Client: The target is the tRNA-binding domain of Escherichia coli methionine–tRNA ligase: DFAKVDLRVALIENAEFVEGSDKLLRLTLDLGGEKRNVFSGIRSAYPDPQALIGRHTIMVANLAPRKMRFGISEGMVMAAGPGGKDIFLLSPDAGAKPGHQVK

The starting nanobody is: QLQLQESGPGLVKPSETLSLTCTVSGGSVNLGLVYWGWIRQPPGKGLEWIGHIDQDEGTKYNPSLENRVTISVDTSKNQFSLKLSSVTAADTAVYYCARTNMMTREIDHRGQGTLVTVSS

Predicted starting complex, target first:
């Protein structure tokens, strides 16, 4: 079977450091009434996680949960860039709402 | 295009740590939606999955090996690695690094393999 990636607009309701990790942020994402816990290796580019709260971003909504040392990650946020400090979260235009499907 | 190449010692003494590196060219270890993993084939046996890591450094290991396995990524060298501690003759195998599609769980690229012999 051909697997399709389900990309959705998500609201970042919370973003925080992960104790014991210098690479991960813990994001609480709202998909329009459904919340997801996601660990993302974007700390090097987003060292002030409070600045992320309230932003809309694009996430993969149909990944199997991934167990990590710090808990379960329930998705993956989409970003561009080569890595390091050059990681840029994808964001939709103003007017997009949590749960909107990317086509 | 994308190529994976294993490197490391071909001979390891019992009780020591087996250490292998996979160099990625034609792509980036920071690529999302893939796993970077290790598999092995002991002589006369089938393939055995060792474990994998993703770009968020989420790891998963074969339960039979997990107390002895560490997989890590070095973004600056575009490499990922395997350390398997406290080796015995049972760890003699051809070791392969591989990239797996996270959605389908299928390997889409694999290295040539490197024989590691554990011997006194």
């Amino acid at each position: 079977d051909f697997a399709k990636v389900d990309l959705r607009v998500a609201l970042i309701e919370n973003a925080e450091f992960v104790e014991g990790s210098d690479k991960l942020l813990r994001l609480t994402l709202d998909l329009g009434g459904e919340k997801r816990n996601v660990f993302s290796g974007i700390r090097s580019a987003y060292p002030d996680p409070q600045a992320l709260i309230g932003r809309h971003t694009i996430m993969v909504a149909n990944l199997a949960p991934r167990k990590m040392r710090f808990g379960i990650s329930e998705g993956m946020v989409m970003a561009a860039g080569p890595g390091g400090k050059d990681i840029f979260l994808l964001s939709p235009d103003a007017g997009a709402k949590p749960g909107h499907q990317v086509k | 295009q994308l190529q994976l190449q294993e490197s490391g010692p071909g001979l390891v003494k019992p009780s020591e740590t087996l250490s292998l590196t996979c160099t990625v060219s034609g792509g980036s270890v920071n690529l999302g939606l893939v796993y970077w993993g290790w598999i092995r084939q002991p002589p006369g046996k089938g393939l055995e999955w060792i474990g994998h890591i993703d770009q968020d450094e989420g790891t998963k290991y074969n339960p039979s090996l997990e107390n002895r396995v560490t997989i890590s990524v070095d973004t600056s060298k575009n490499q990922f690695s395997l350390k398997l501690s406290s080796v015995t003759a049972a760890d003699t195998a051809v070791y392969y690094c591989a990239r797996t599609n996270m959605m389908t769980r299928e390997i889409d690229h694999r290295g040539q393999g490197t024989l590691v012999t554990v011997s006194s």

Consultant: All structures and outcomes here are model predictions, so experiments might show something different.

Client: Numbering each chain sequentially, binder Met103 in CDR3 touches target Ala3, Val5 and Leu63, while binder Arg105 grazes Ala64. Is Met103→Leu with Arg105→Gly likely to gain or lose affinity?

Consultant: Likely neither; predicted affinity holds. Leu103 meets target Val5, Asn62 and Leu63, and Gly105 makes no lasting contact. One hydrophobic side chain probably stands in for another. The starting design remains the parent, the best design so far.

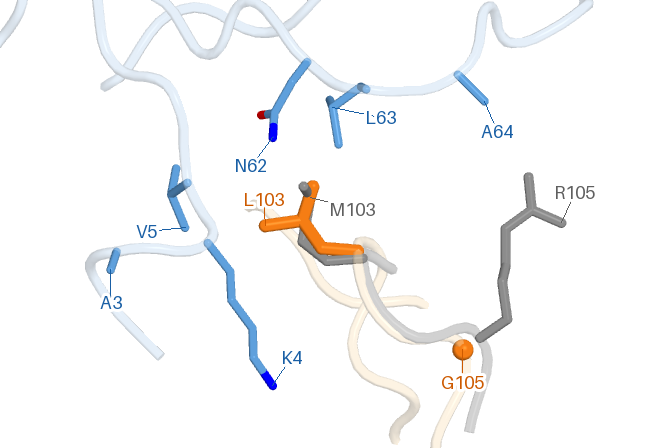
Met103→Leu and Arg105→Gly near target Val5, Leu63 and Ala64, with old side chains gray, new ones orange and target residues blue. The close-ups each come from a single predicted structure, whose polar contacts are dashed; only those that persist from model to model count as bonds in the text.

Client: Binder Glu57 in CDR2 forms a salt bridge with target Lys23. Would Glu57→Tyr make binding worse or better?

Consultant: Better, by prediction, so this becomes the parent. Tyr57 rests against target Lys23 and Gly41, and binder Asn30 and Leu31 gain contacts elsewhere. The ring may compensate for the lost charge pairing, with the benefit perhaps depending on how the surrounding loops settle.

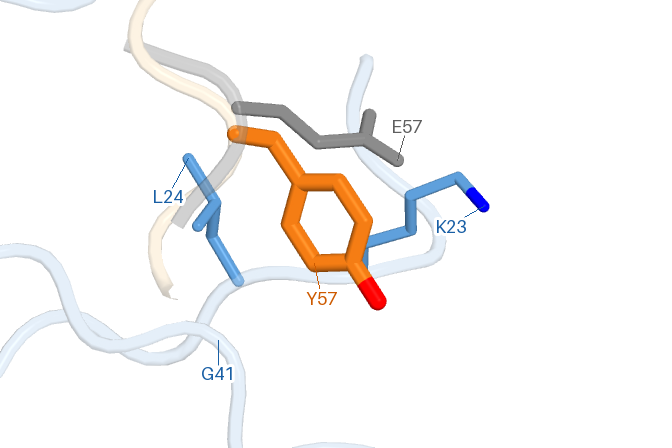
Glu57→Tyr beside target Lys23, Leu24 and Gly41.

Client: Binder Asp56 in CDR2 touches target Phe39 and Ser40, hydrogen-bonds to the Gly41 backbone and pairs with Arg66. Does Asp56→Gln reduce the binder's hold?

Consultant: Yes, the predicted hold is greatly reduced, and the parent stays. The variant cannot be placed reliably on the target, so its contacts are unknown. A longer, neutral side chain may fit poorly where a short acid sits.

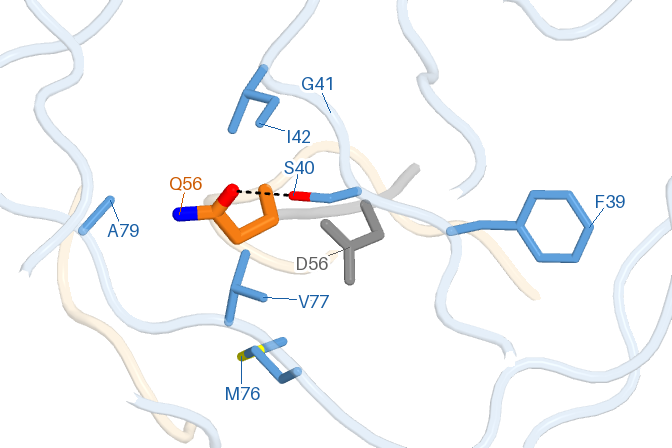
Asp56→Gln with target Phe39, Ser40, Gly41 and Met76.

Client: Binder Met103 now lies against target Val5 and Leu63. Does Met103→Phe weaken or strengthen the association?

Consultant: It is predicted to do neither, so the parent keeps methionine. Phe103 adds target Val60, but binder residues 28, 30 and 31 in CDR1 each lose an interaction. The gains and losses may cancel.

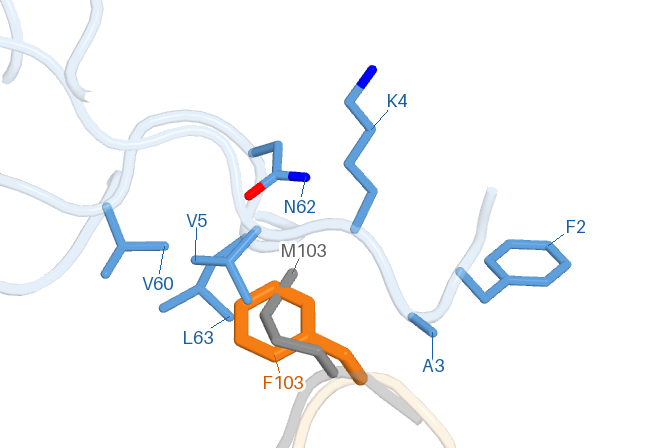
Met103→Phe near target Val5, Val60 and Leu63.

Client: Binder Asn30 in CDR1 touches target Gly83 and hydrogen-bonds to the Gly84 backbone. Assess whether Asn30→His is likely to gain or lose affinity.

Consultant: It is expected to gain affinity, and it is carried forward. His30 gives up that hydrogen bond but lies against target Pro82, Gly83 and Ile87. Its flat ring plausibly covers this loop better than the small amide, although binder Leu31 loses contacts.

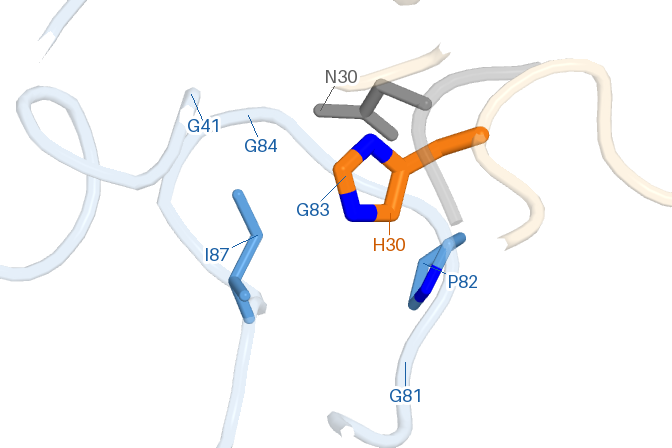
Asn30→His beside target Pro82, Gly83, Gly84 and Ile87.

Client: Binder Gly58 in CDR2 only brushes target Met68, and Met103 currently touches target Asn62. Hypothetically, would Gly58→Tyr with Met103→Phe make binding worse or better?

Consultant: Better in the model, and both enter the parent. Tyr58 spreads over target Arg66, Lys67 and Met68, while Phe103 reaches Ala3, Val5, Val60, Asn62 and Leu63. Both rings probably fill unused space. Phe103 alone makes little difference in an earlier parent, which points toward Tyr58, but this variant does not separate them.

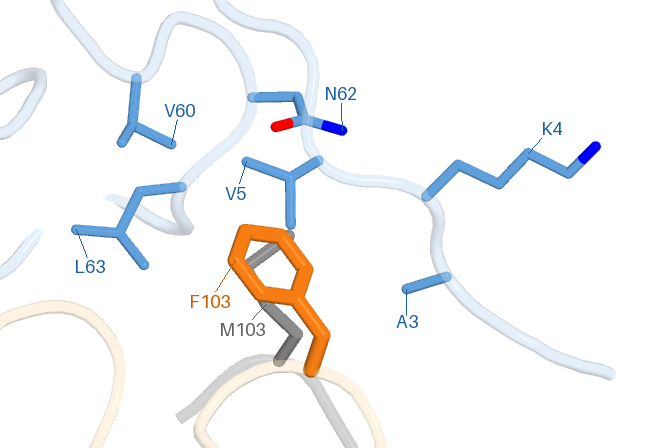
Met103→Phe among target Ala3, Val5, Val60, Asn62 and Leu63.

Client: Binder Asp56 engages target Ser40, Gly41 and Arg66, and Tyr57 touches target Lys23 and Gly41. Does Asp56→Glu with Tyr57→Glu loosen the hold?

Consultant: Yes, the computed hold is far weaker, and neither is kept. Glu56 still pairs with target Arg66, and Glu57 pairs with Lys23, but both positions lose Gly41, including the backbone hydrogen bond. Matching charges seems insufficient; the extra carbon at 56 may misplace the acid, though the two effects are entangled.

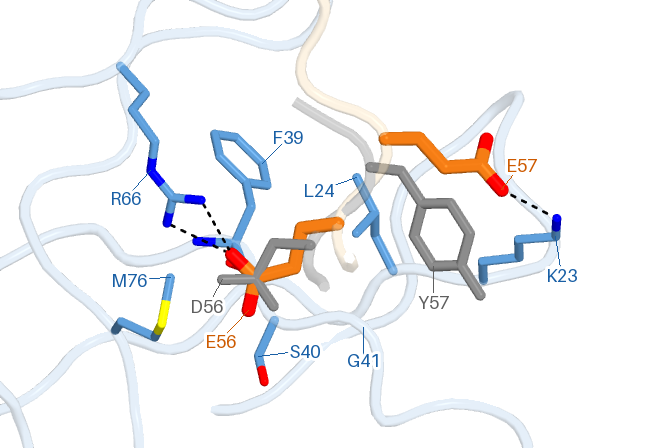
Asp56→Glu and Tyr57→Glu with target Lys23, Ser40, Gly41 and Arg66.

Client: Binder Gln55 in CDR2 touches target Met76, Tyr58 covers target Arg66 through Met68, and Phe103 occupies the patch around target Val5. Do Gln55→Val, Tyr58→Gln and Phe103→Met together weaken or strengthen the association?

Consultant: They weaken it sharply in the prediction, so the parent stands. Val55 still meets target Met76, but Gln58 retains only Met68, and Met103 only Leu63. Losing both aromatic surfaces is a likely cause, although no single substitution can be blamed.

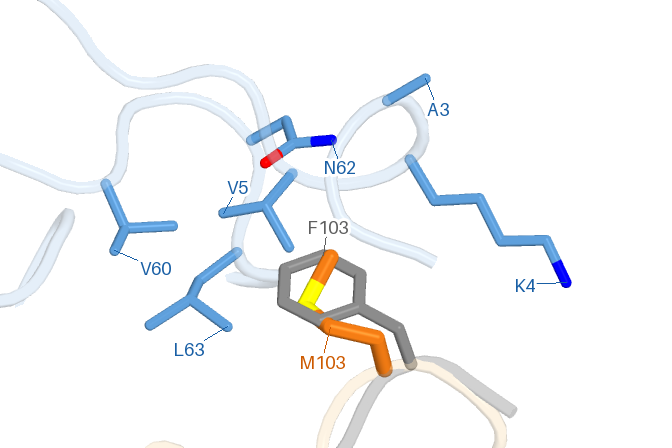
Phe103→Met near target Val5, Val60, Asn62 and Leu63.

Client: In CDR1, binder Ser28 touches target Pro82 and hydrogen-bonds to its backbone, while Gly32 skims target Met76. Binder Asn101 in CDR3 has no stable contact. Is Ser28→Phe with Gly32→Ala and Asn101→Arg likely to gain or lose affinity?

Consultant: A gain is predicted, making this the parent. Phe28 leans on target Pro82 without the hydrogen bond, Ala32 reaches target Met78, and Arg101 finds no steady partner. Aromatic rings often sit well on proline, and a methyl group suits methionine, so either may help; the credit belongs to the set.

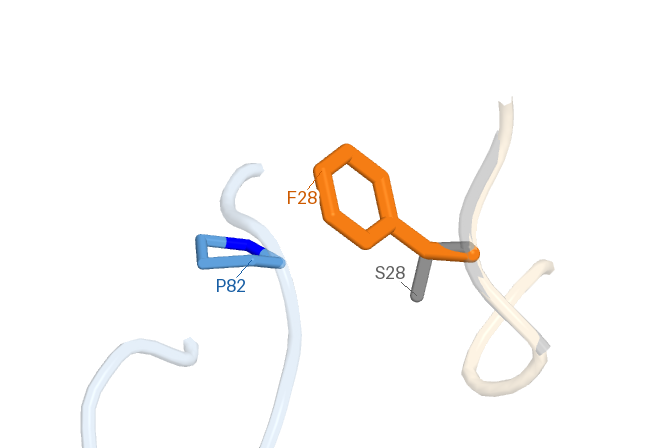
Ser28→Phe beside target Pro82.

Client: Binder Tyr58 lies along target Arg66, Lys67 and Met68. Would Tyr58→Phe make binding worse or better?

Consultant: Slightly worse, as modelled, so tyrosine stays. Phe58 keeps those neighbours and adds target Phe39 and Ser73, so its contacts do not explain the dip. The hydroxyl may simply suit these charged surroundings.

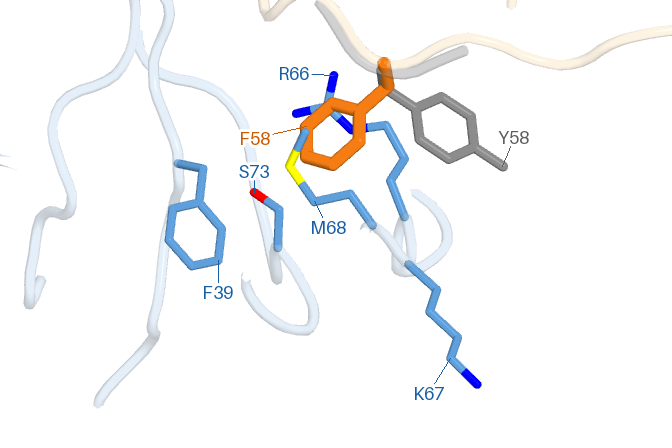
Tyr58→Phe with target Phe39, Arg66, Lys67, Met68 and Ser73.

Client: Binder Tyr57 contacts target Lys23 and Gly41, and Thr104 in CDR3 just reaches target Lys4. Does Tyr57→Arg with Thr104→Gln reduce the hold?

Consultant: Yes, the expected hold drops steeply, and both are discarded. No dependable binding arrangement emerges. Arginine might be repelled by target Lys23, but that is an inference, and Gln104 could contribute too.

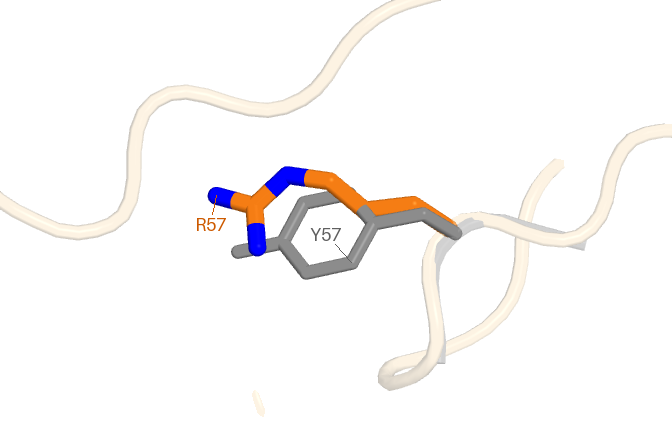
Tyr57→Arg, with the old binder laid onto the new pose and no target residue close enough to draw.

Client: Binder Phe28 rests on target Pro82, and Asp56 engages target Ser40, Gly41 and Arg66. Does Phe28→Ser with Asp56→Asn weaken or strengthen the association?

Consultant: It weakens the modelled association, leaving the parent unchanged. Ser28 regains its hydrogen bond to target Pro82. Asn56 keeps target Ser40 and the Gly41 bond but loses Arg66, and neighbouring CDR2 residues shed contacts. Removing the charge, the ring or both could be responsible.

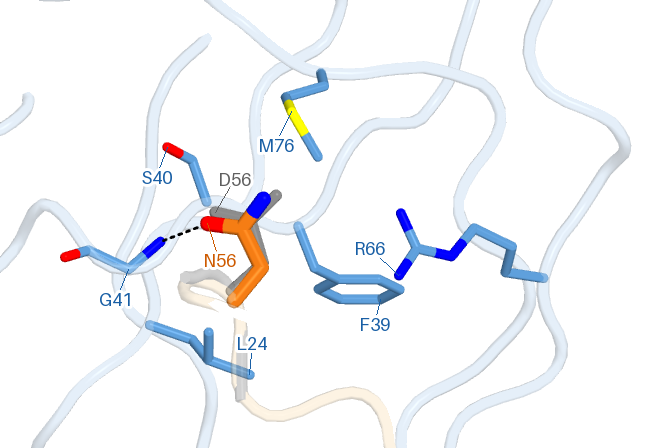
Asp56→Asn near target Ser40, Gly41 and Arg66.

Client: Binder His30 touches target Gly83 and Ile87, with Phe28 and Asp56 placed as before. Assess whether combining Phe28→Ser, His30→Ser and Asp56→Asn is likely to gain or lose affinity.

Consultant: It is predicted to lose affinity and is not kept. Ser28 hydrogen-bonds to target Pro82, but Ser30 hardly reaches that loop. Asn56 holds target Ser40 and Gly41, yet neither it nor binder Asp54 forms a salt bridge with Arg66. Binder Tyr35 picks up that arginine, apparently without making up for the lost packing and charge pairing.

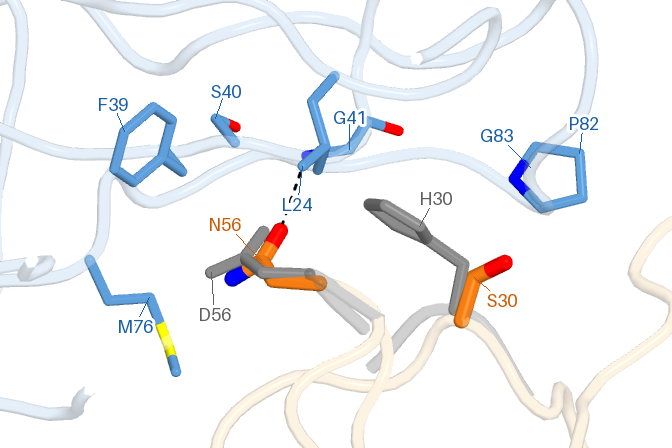
Asp56→Asn and His30→Ser with target Ser40, Gly41, Pro82 and Gly83.

Client: Binder Ala32 sits against target Met78. Hypothetically, would Ala32→Phe make binding worse or better?

Consultant: Worse, by prediction, so alanine stays. Phe32 touches target Met76, Met78 and Ala79, but binder Leu33 loses target Val60. The ring may be too bulky here, shifting its neighbour even as it adds contacts.

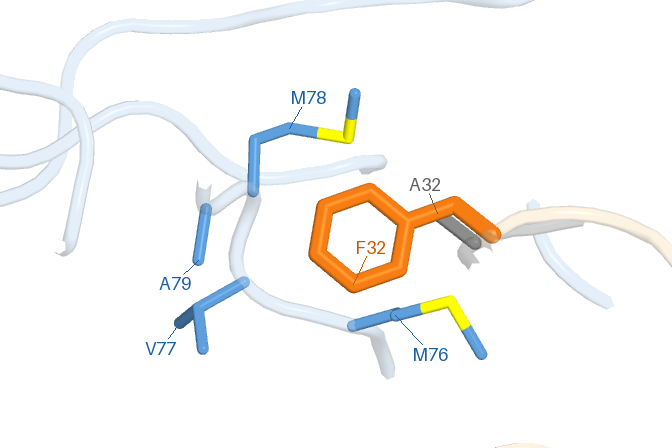
Ala32→Phe beside target Met76, Val77, Met78 and Ala79.

Client: Binder Tyr57 still touches target Lys23 and Gly41. Does Tyr57→Glu alone reduce the hold?

Consultant: No, the predicted hold is about the same, and the parent is retained. Glu57 restores the salt bridge to target Lys23, so tyrosine's earlier advantage seems to depend on context. This also casts suspicion on Glu56 in the double-glutamate variant, though the parents differ. Binder Asp56 loses its bridge to target Arg66 here without evident cost, suggesting its value goes beyond that pairing.

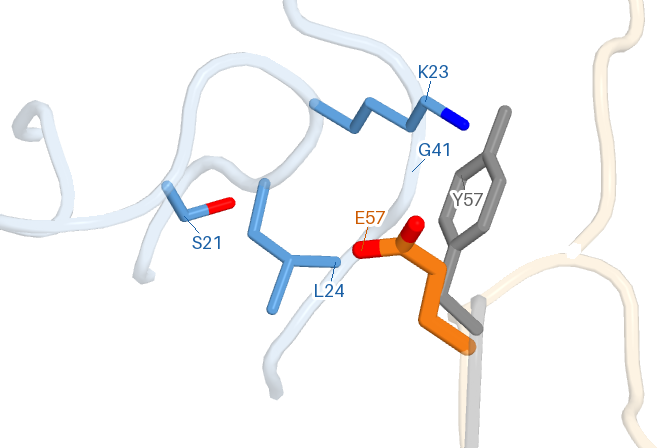
Tyr57→Glu near target Ser21, Lys23, Leu24 and Gly41.

Client: Which design is best overall?

Consultant: The one carrying Ser28→Phe, Asn30→His, Gly32→Ala, Glu57→Tyr, Gly58→Tyr, Asn101→Arg and Met103→Phe. It is predicted to bind far better than the start, with a confidently modelled interface: QLQLQESGPGLVKPSETLSLTCTVSGGFVHLALVYWGWIRQPPGKGLEWIGHIDQDYYTKYNPSLENRVTISVDTSKNQFSLKLSSVTAADTAVYYCARTRMFTREIDHRGQGTLVTVSS

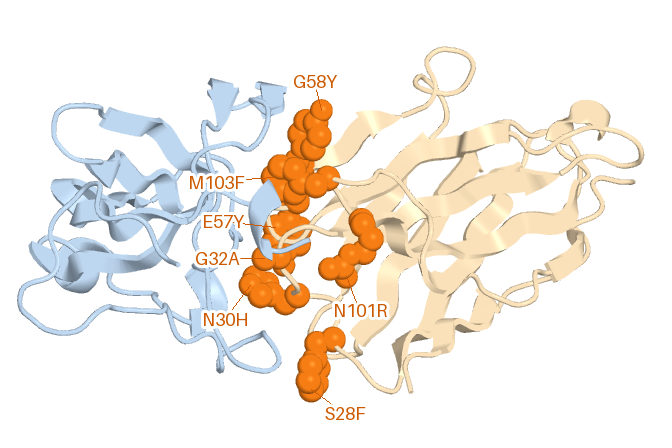
The whole final complex, with the target pale blue, the binder pale orange and side chains that differ from the start as orange spheres.

Client: What does this target want from a binder?

Consultant: The predictions favor a short acid flanked by broad packing surfaces. In CDR2, binder Asp56 meets target Ser40 and the Gly41 backbone and shares Arg66 with binder Asp54. Tyrosine at 58 covers target Arg66 through Met68, slightly outdoing phenylalanine, while 57 accepts tyrosine or glutamate beside target Lys23.

In CDR1, they favor rings at 28 and 30 against the target's Pro82 loop, and a small alanine at 32 against Met78. Binder Leu33 and Phe103 cover the hydrophobic patch at target Val5 and Val60, although 103 appears tolerant of other hydrophobic residues. Binder Gln55 and Met102 rest on target Met76.

They disfavor replacing Asp56, since every such variant fares worse, although only glutamine is tested alone. Bulk at 32 is also best avoided, as probably are arginine at 57 and removing both rings at 58 and 103. Extra contacts alone do not ensure better predicted binding.